Tuning a nanobody against a YceI-like protein

The surface this nanobody covers is built mostly from beta strands, with a few loop and helix residues, and mixes nonpolar side chains with threonines and charged groups. It belongs to a lipid/polyisoprenoid-binding YceI-like domain-containing protein from Verrucomicrobiota.

Target sequence: MKLSLCLFCLMAGSALADTSRWSGTSAISFDGTSTLHDWGGKVAAKPFATTVTTDAAGNPTRVEAIVTVEVAKMDTAEAKRDENMLKAMQATAYPLITGVIDTPFTALHQGDAVPVTLPLKLNMLGKTQTLTGRISHWQQQGDKASFDLDFELSLKKSDIKVPSVLLIIRVGDTIKVHAAVSLKRNPS

Starting nanobody: QVQLQESGGGLVQAGGSLRLSCAAAGRTSSILVMGWFRQAPGKEREFVGTMDLRSGFTYYADSVKGRFIISRDNAKNTVYLQMNSLKPEDTAVYYCAALGYIPGSDDLYWYWGQGTQVTVSS

Modelled complex:
């Protein structure tokens, strides 16, 4: 009786695997250094979808998201620095920074006693960096979730040319990125 | 490799509509995002809109939101840009672009079409 009902559910298609879709936003800040002073900036990611795939028993098996930032929307609070950043990023040729998350669920779990990490691929200036983000401050209430994601990127690994002030002022290679992420589960 | 071919450009009166098409060929299963960019003479290339091909989620530049609609036909590996309520400032060369994996690699690459001219007369 139970086995026959389970076999029928598995053959019905809609009970075999399922996806839940979440609408996401992120406020992103980034911080760098220089020989003169530290600097930073902000940008909002374009709204994005996050898809969580589950098996027939309801266990998550995959997480997918594609997050896009317009380079021209990045704001360092100083017009000259913004101008230099757009040139260094070659915004005309590479107008988007794209983060791709395509993680089998087992790659997300390290147990409750260890920090949660999130592999991501970042495409910037046509170059891909494989990065590991650190998730903290996870909260979920009903159909809403939020968390912080922190990672570092290298300007040299992106082939970013430091601005022409190199002879006097040098920009540090490591950029610290902080993303405040908000998700809302879409109706089924 | 992925090849992109735009079509549907032309001359249209202000207030009119036009639909652009972008057909993708080659390793189309590796494509994650398709979308549209534009460049007016003497200006920087500008983001118009993209679609996440796995979720169907779309996002648009503020200047076109509510007037332009991205849609797709999966059977033809084709993405469309429906442009409504066209304005003279929409005059530009429109480029199709796609983000996908490089064959045999985990690296991502933006593929670009050659562009199609859209001219909106007043």
């Amino acid at each position: 009786m139970k086995l026959s009902l389970c076999l029928f559910c598995l053959m019905a298609g809609s009970a075999l695997a399922d996806t839940s879709r979440w609408s996401g936003t992120s406020a992103i800040s980034f911080d760098g250094t220089s020989t003169l002073h530290d600097w930073g900036g902000k940008v909002a990611a374009k709204p994005f979808a996050t898809t969580v795939t589950t098996d027939a028993a309801g266990n998550p098996t995959r997480v997918e998201a594609i997050v896009t930032v317009e380079v021209a929307k990045m704001d360092t609070a100083e017009a000259k620095r913004d101008e230099n950043m757009l040139k260094a990023m070659q915004a005309t040729a590479y107008p988007l920074i794209t983060g791709v998350i395509d993680t089998p669920f087992t790659a997300l779990h390290q147990g409750d006693a260890v920090p949660v990490t999130l592999p991501l691929k970042l495409n910037m200036l046509g170059k891909t960096q494989t990065l590991t983000g650190r998730i903290s401050h996870w909260q979920q209430q009903g159909d809403k979730a939020s968390f912080d994601l922190d990672f570092e990127l290298s300007l040299k690994k992106s082939d970013i040319k430091v601005p022409s002030v190199l002879l006097i002022i040098r920009v540090g290679d490591t950029i610290k990125v902080h993303a405040a992420v908000s998700l809302k589960r879409n109706p089924s | 490799q992925v090849q992109l071919q735009e079509s549907g450009g032309g001359l249209v009166q202000a207030g009119g509509s036009l639909r652009l098409s972008c057909a993708a060929a080659g390793r189309t299963s590796s494509i994650l995002v398709m979308g549209w960019f534009r460049q007016a003479p003497g200006k920087e290339r500008e983001f118009v809109g993209t679609m996440d091909l796995r979720s169907g989620f779309t996002y648009y530049a503020d200047s076109v939101k509510g007037r332009f609609i991205i849609s797709r036909d999966n059977a033809k590996n084709t993405v469309y840009l429906q442009m409504n309520s066209l304005k003279p400032e929409d005059t530009a060369v429109y480029y199709c672009a796609a983000l996908g994996y490089i064959p045999g690699s985990d690296d991502l690459y933006w593929y670009w079409g050659q562009g199609t001219q859209v001219t909106v007369s007043s």

Every structure and outcome here is computed, and none comes from a measurement. Residues are numbered sequentially along each chain rather than by an antibody scheme. All mutations are in the binder, and each variant is made from and compared with the current lead, the best design so far.

1. Problem: If we make Leu99Ala in CDR3, do we lose affinity? Solution: Yes, predicted affinity falls sharply. Binder Leu99 rests against target Thr98, and with alanine the nanobody cannot be placed reliably. The short side chain probably leaves a gap, so leucine stays.

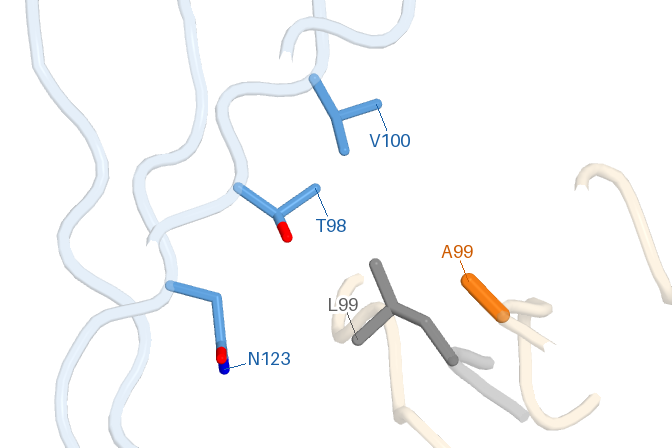
Leu99Ala with target Thr98, Val100 and Asn123; close-ups show the old side chain in gray, the new in orange and target residues in blue. Here and below, any dashes link polar atoms that lie close in one sampled model; some don't hold up in repeat predictions, and the text doesn't count them.

2. Problem: Is Asp107Asn in CDR3 beneficial for engaging the target? Solution: No, it is predicted to be inconsequential. Aspartate lies against target Thr128, which asparagine only grazes, while binder Leu32 gains contact with target Ile66. The charge seems dispensable, and the current lead is unchanged.

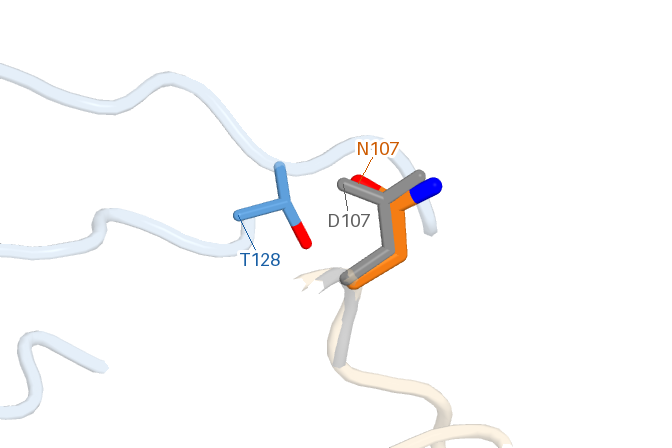
Asp107Asn beside target Thr128.

3. Problem: How should Arg54Gly in CDR2 rank against the current lead? Solution: Below it in predicted binding. Arginine forms salt bridges with target Glu64 and Asp102, whereas glycine merely brushes target Arg21. A positive charge appears to suit this acidic patch, and arginine is kept.

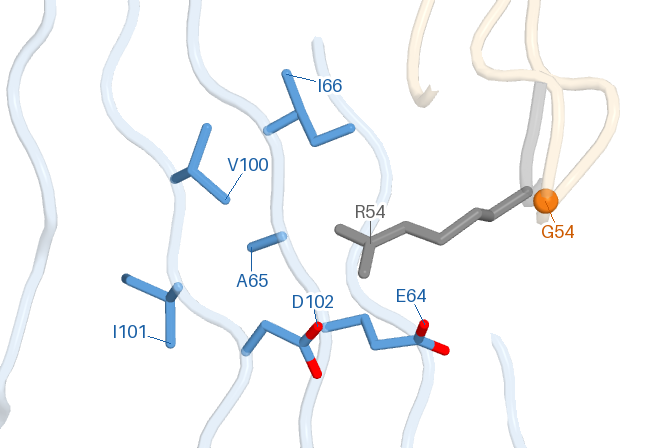
Arg54Gly with target Glu64, Ile66, Val100 and Asp102.

4. Problem: Does Tyr109Ile in CDR3 cost us affinity? Solution: No, predicted affinity is about the same. Tyrosine hardly reaches target Asn123 and isoleucine makes no lasting contact, so there seems little to lose or gain. The mutation is not adopted.

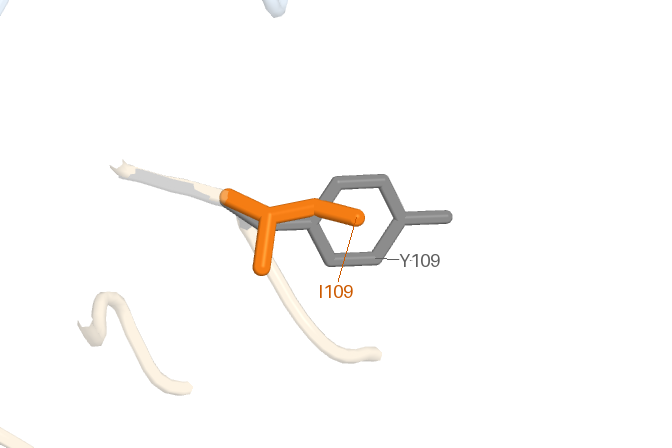
Tyr109Ile, with no target residue near enough to draw.

5. Problem: Can Val33Thr in CDR1 be regarded as beneficial? Solution: Yes, predicted binding improves. Both side chains pack against target Ile66, since threonine keeps valine's branched shape while adding a hydroxyl. Binder Tyr59 gives up target Pro47 for packing and a hydrogen bond with target Thr68, so the benefit may be indirect. This variant becomes the current lead.

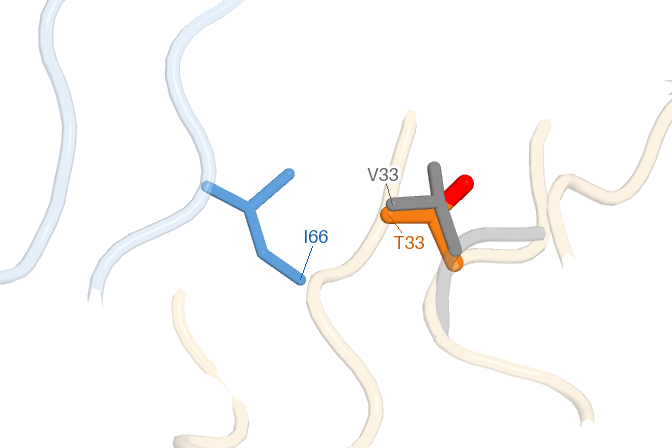
Val33Thr beside target Ile66.

6. Problem: Where does Asp52Trp in CDR2 rank against the current lead? Solution: Far below it in predicted binding. Aspartate sits against target Ile66, and the tryptophan variant yields no dependable complex. The large ring may not fit among its present neighbours, and the variant is dropped.

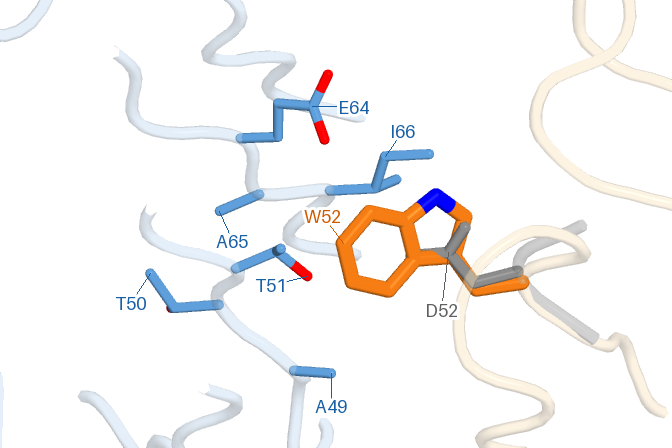
Asp52Trp with target Ala49, Thr51, Glu64 and Ile66.

7. Problem: If we make Asp52Trp and Tyr59Ser together in CDR2, do we lose affinity? Solution: No, we are predicted to gain it. Binder Trp52 now spreads over target Ala49, Thr51, Glu64, Ala65 and Ile66. Binder Ser59 gives up the hydrogen bond to target Thr68 and only skims Lys46 and Pro47, while binder Arg54 loses its bridge to target Asp102 and binder Thr33 loosens from target Ile66. Since tryptophan alone fares badly, the smaller serine plausibly lets the loop settle with the ring in place, though serine is never tried alone. Both mutations enter the current lead.

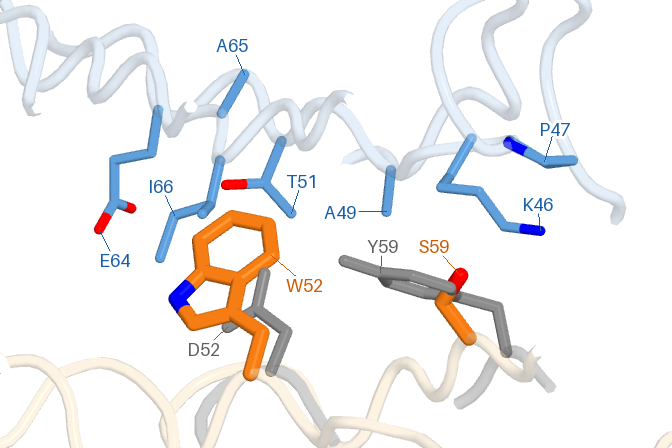
Asp52Trp and Tyr59Ser with target Lys46, Pro47, Ala49, Thr51, Glu64, Ala65 and Ile66.

8. Problem: Does Phe57Leu in CDR2 help engage the target? Solution: No, it is predicted to be very detrimental. Phenylalanine covers target Pro47, Phe48 and Ala49, and with leucine no convincing binding arrangement emerges. Nonpolar character alone seems unable to replace the flat ring, which is retained.

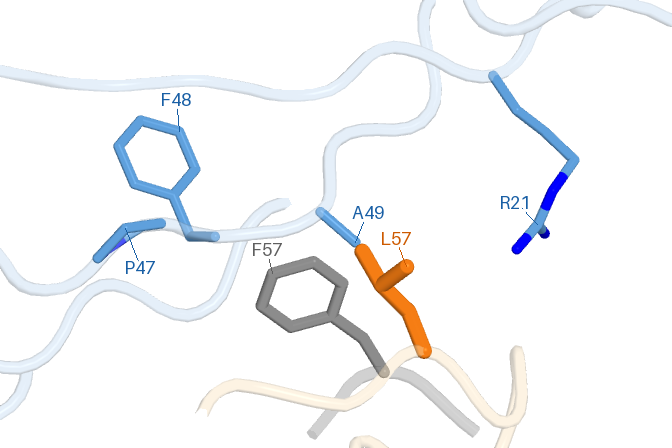
Phe57Leu with target Arg21, Pro47, Phe48 and Ala49.

9. Problem: How should the CDR3 pair Tyr101Ser and Trp110Tyr rank against the current lead? Solution: Below it in modelled binding. Serine loses the packing on target Lys121, and the new tyrosine trades contact with target Leu96 for a hydrogen bond to Thr98. Reduced aromatic surface may be responsible, but the two effects cannot be separated. Neither mutation is kept.

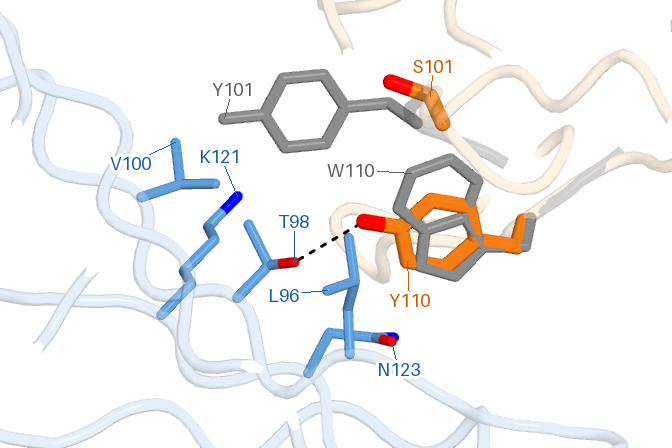
Tyr101Ser and Trp110Tyr with target Leu96, Thr98 and Lys121.

10. Problem: If we combine Thr33Asp in CDR1 with Phe57Gly in CDR2, do we lose affinity? Solution: Yes, computed affinity drops steeply. The nanobody no longer finds a trustworthy position. Glycine removes the ring covering target Pro47 to Ala49, and aspartate brings a charge near the target's nonpolar Ile66. Either could do harm, and both are discarded.

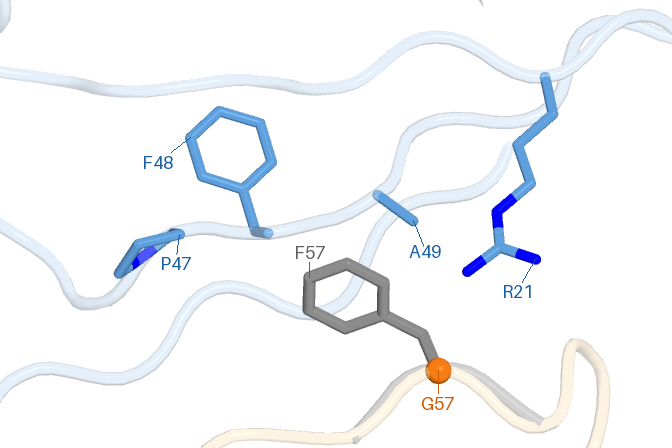
Phe57Gly, laid onto the earlier design's pose, with target Arg21, Pro47, Phe48 and Ala49.

11. Problem: Can Thr33Ser in CDR1 be counted as beneficial? Solution: No, predicted binding is far worse. Both residues make only glancing contact with target Ile66, so the contacts do not explain the loss. The branching shared by valine and threonine may support the loop. Threonine stays.

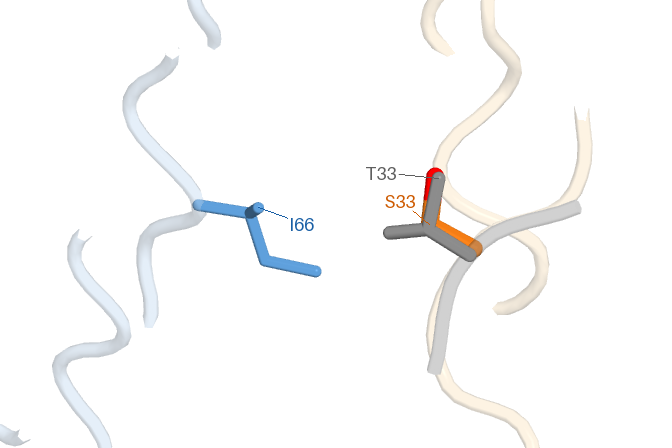
Thr33Ser beside target Ile66.

12. Problem: Where does Leu108Tyr in CDR3 stand against the current lead? Solution: Far below it in predicted binding. Leucine packs against target Val100 and Asn123, with backbone hydrogen bonds to Asn123 and Thr128. Tyrosine keeps those bonds but shifts its packing from target Asn123 to Lys121, and framework contacts with target Lys73, Thr92 and Leu96 are lost. Despite new polar contacts elsewhere, the extra bulk may tilt the nanobody unfavorably. Leucine stays.

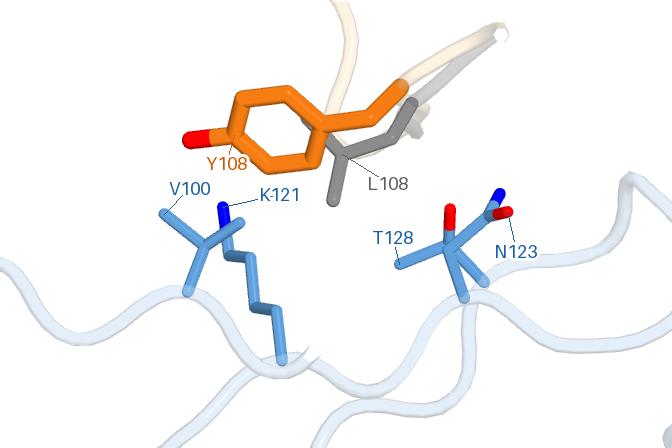
Leu108Tyr with target Val100, Lys121, Asn123 and Thr128.

13. Problem: If we make Leu108Thr instead, do we lose affinity? Solution: Yes, the predicted loss is large. Threonine preserves the backbone bonds and adds a hydrogen bond to target Asn123, but gives up the packing on Val100 and Asn123. Together with the tyrosine result, this suggests a site fitted to a medium-sized nonpolar side chain. The current lead stands.

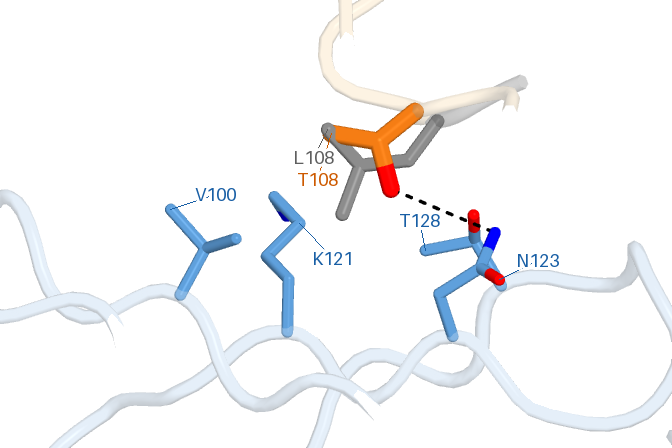
Leu108Thr with target Val100, Lys121, Asn123 and Thr128.

14. Problem: Are Trp52Asp in CDR2 and Leu99Phe in CDR3 beneficial together? Solution: No, the pair is predicted to be detrimental. Aspartate scarcely meets target Ala49 and Ile66, while phenylalanine extends from target Thr98 to Val100 and Asn123. Losing tryptophan's broad contact is a plausible cause, but phenylalanine's own effect is unknown. Neither is carried forward.

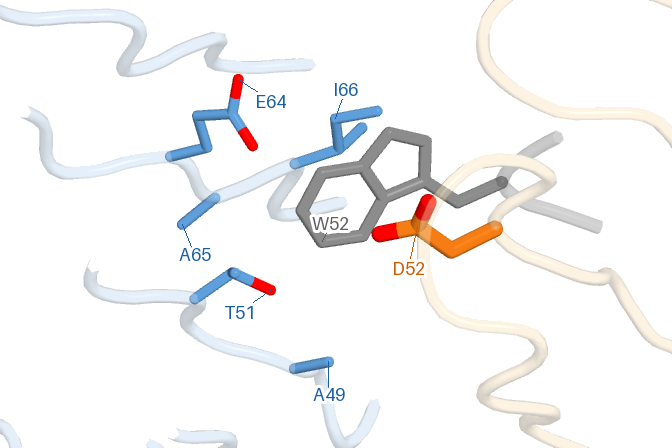
Trp52Asp with target Ala49, Thr51, Glu64, Ala65 and Ile66.

15. Problem: How should Trp110His in CDR3 rank against the current lead? Solution: Far below it in computed binding. Histidine exchanges packing on target Leu96 for a hydrogen bond to Thr98, as tyrosine does here, and framework contacts with target Lys46, Lys73 and Thr92 are lost. That bond seems a poor substitute for the larger ring, so tryptophan remains.

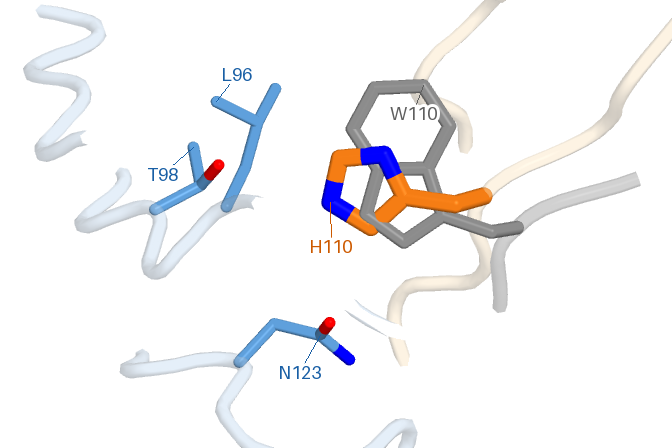
Trp110His with target Leu96, Thr98 and Asn123.

16. Problem: Does Ser55Arg in CDR2 cost us affinity? Solution: No, predicted affinity rises. Serine only grazes target Arg21, whereas arginine lies against target Thr51 and forms a salt bridge with Glu64. Binder Thr33 also regains its packing on target Ile66. These gains apparently outweigh the nearby like charge of target Arg21, and the variant becomes the current lead.

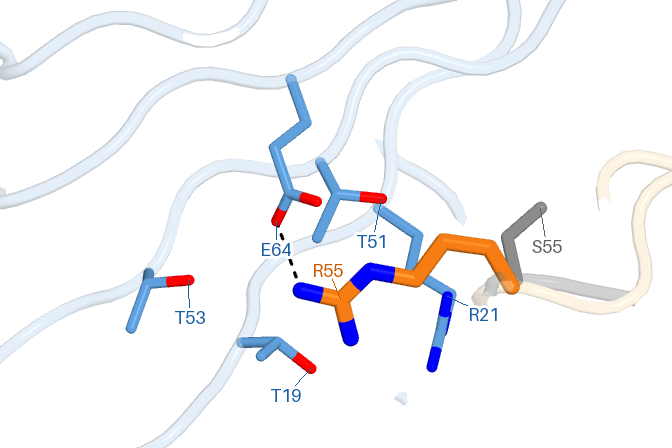
Ser55Arg with target Arg21, Thr51 and Glu64.

17. Problem: Is Asp106Trp in CDR3 beneficial for engagement? Solution: No, it is predicted to be detrimental. Aspartate rests against target Lys121, which tryptophan hardly reaches. A small acidic residue probably suits this lysine better, and aspartate is kept.

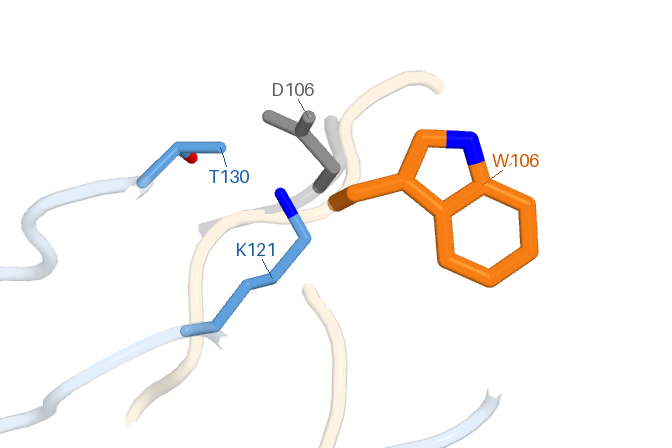
Asp106Trp with target Lys121 and Thr130.

The best design overall is variant 16, which carries Val33Thr, Asp52Trp, Ser55Arg and Tyr59Ser. It is predicted to bind far better than the starting nanobody, and its interface is modelled with confidence.

Final sequence: QVQLQESGGGLVQAGGSLRLSCAAAGRTSSILTMGWFRQAPGKEREFVGTMWLRRGFTSYADSVKGRFIISRDNAKNTVYLQMNSLKPEDTAVYYCAALGYIPGSDDLYWYWGQGTQVTVSS

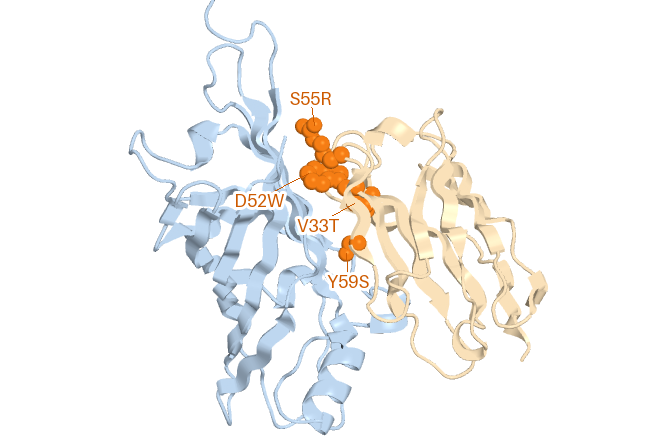
The final complex, with the target in pale blue, the binder in pale orange and side chains that differ from the start as orange spheres.

Against this target, the predictions favor a CDR2 that combines aromatic rings with positive charge. Binder Phe57 covers target Pro47 to Ala49, and binder Trp52 covers the patch around target Ala65, helping when paired with the small Ser59 in the binder. Binder Arg54 and Arg55 both form salt bridges with target Glu64. In CDR1, position 33 does best with a small branched threonine.

In CDR3, the predictions favor well-fitted nonpolar side chains: binder Leu99 on target Thr98, binder Leu108 on target Val100 and Asn123, and binder Trp110 on target Leu96. Binder positions 107 and 109 tolerate the mutations tried. The predictions argue against shrinking binder residues 33, 54, 57, 99 or 110, trading packing for a hydrogen bond, placing bulky rings at 106 or 108, and introducing Trp52 while Tyr59 remains.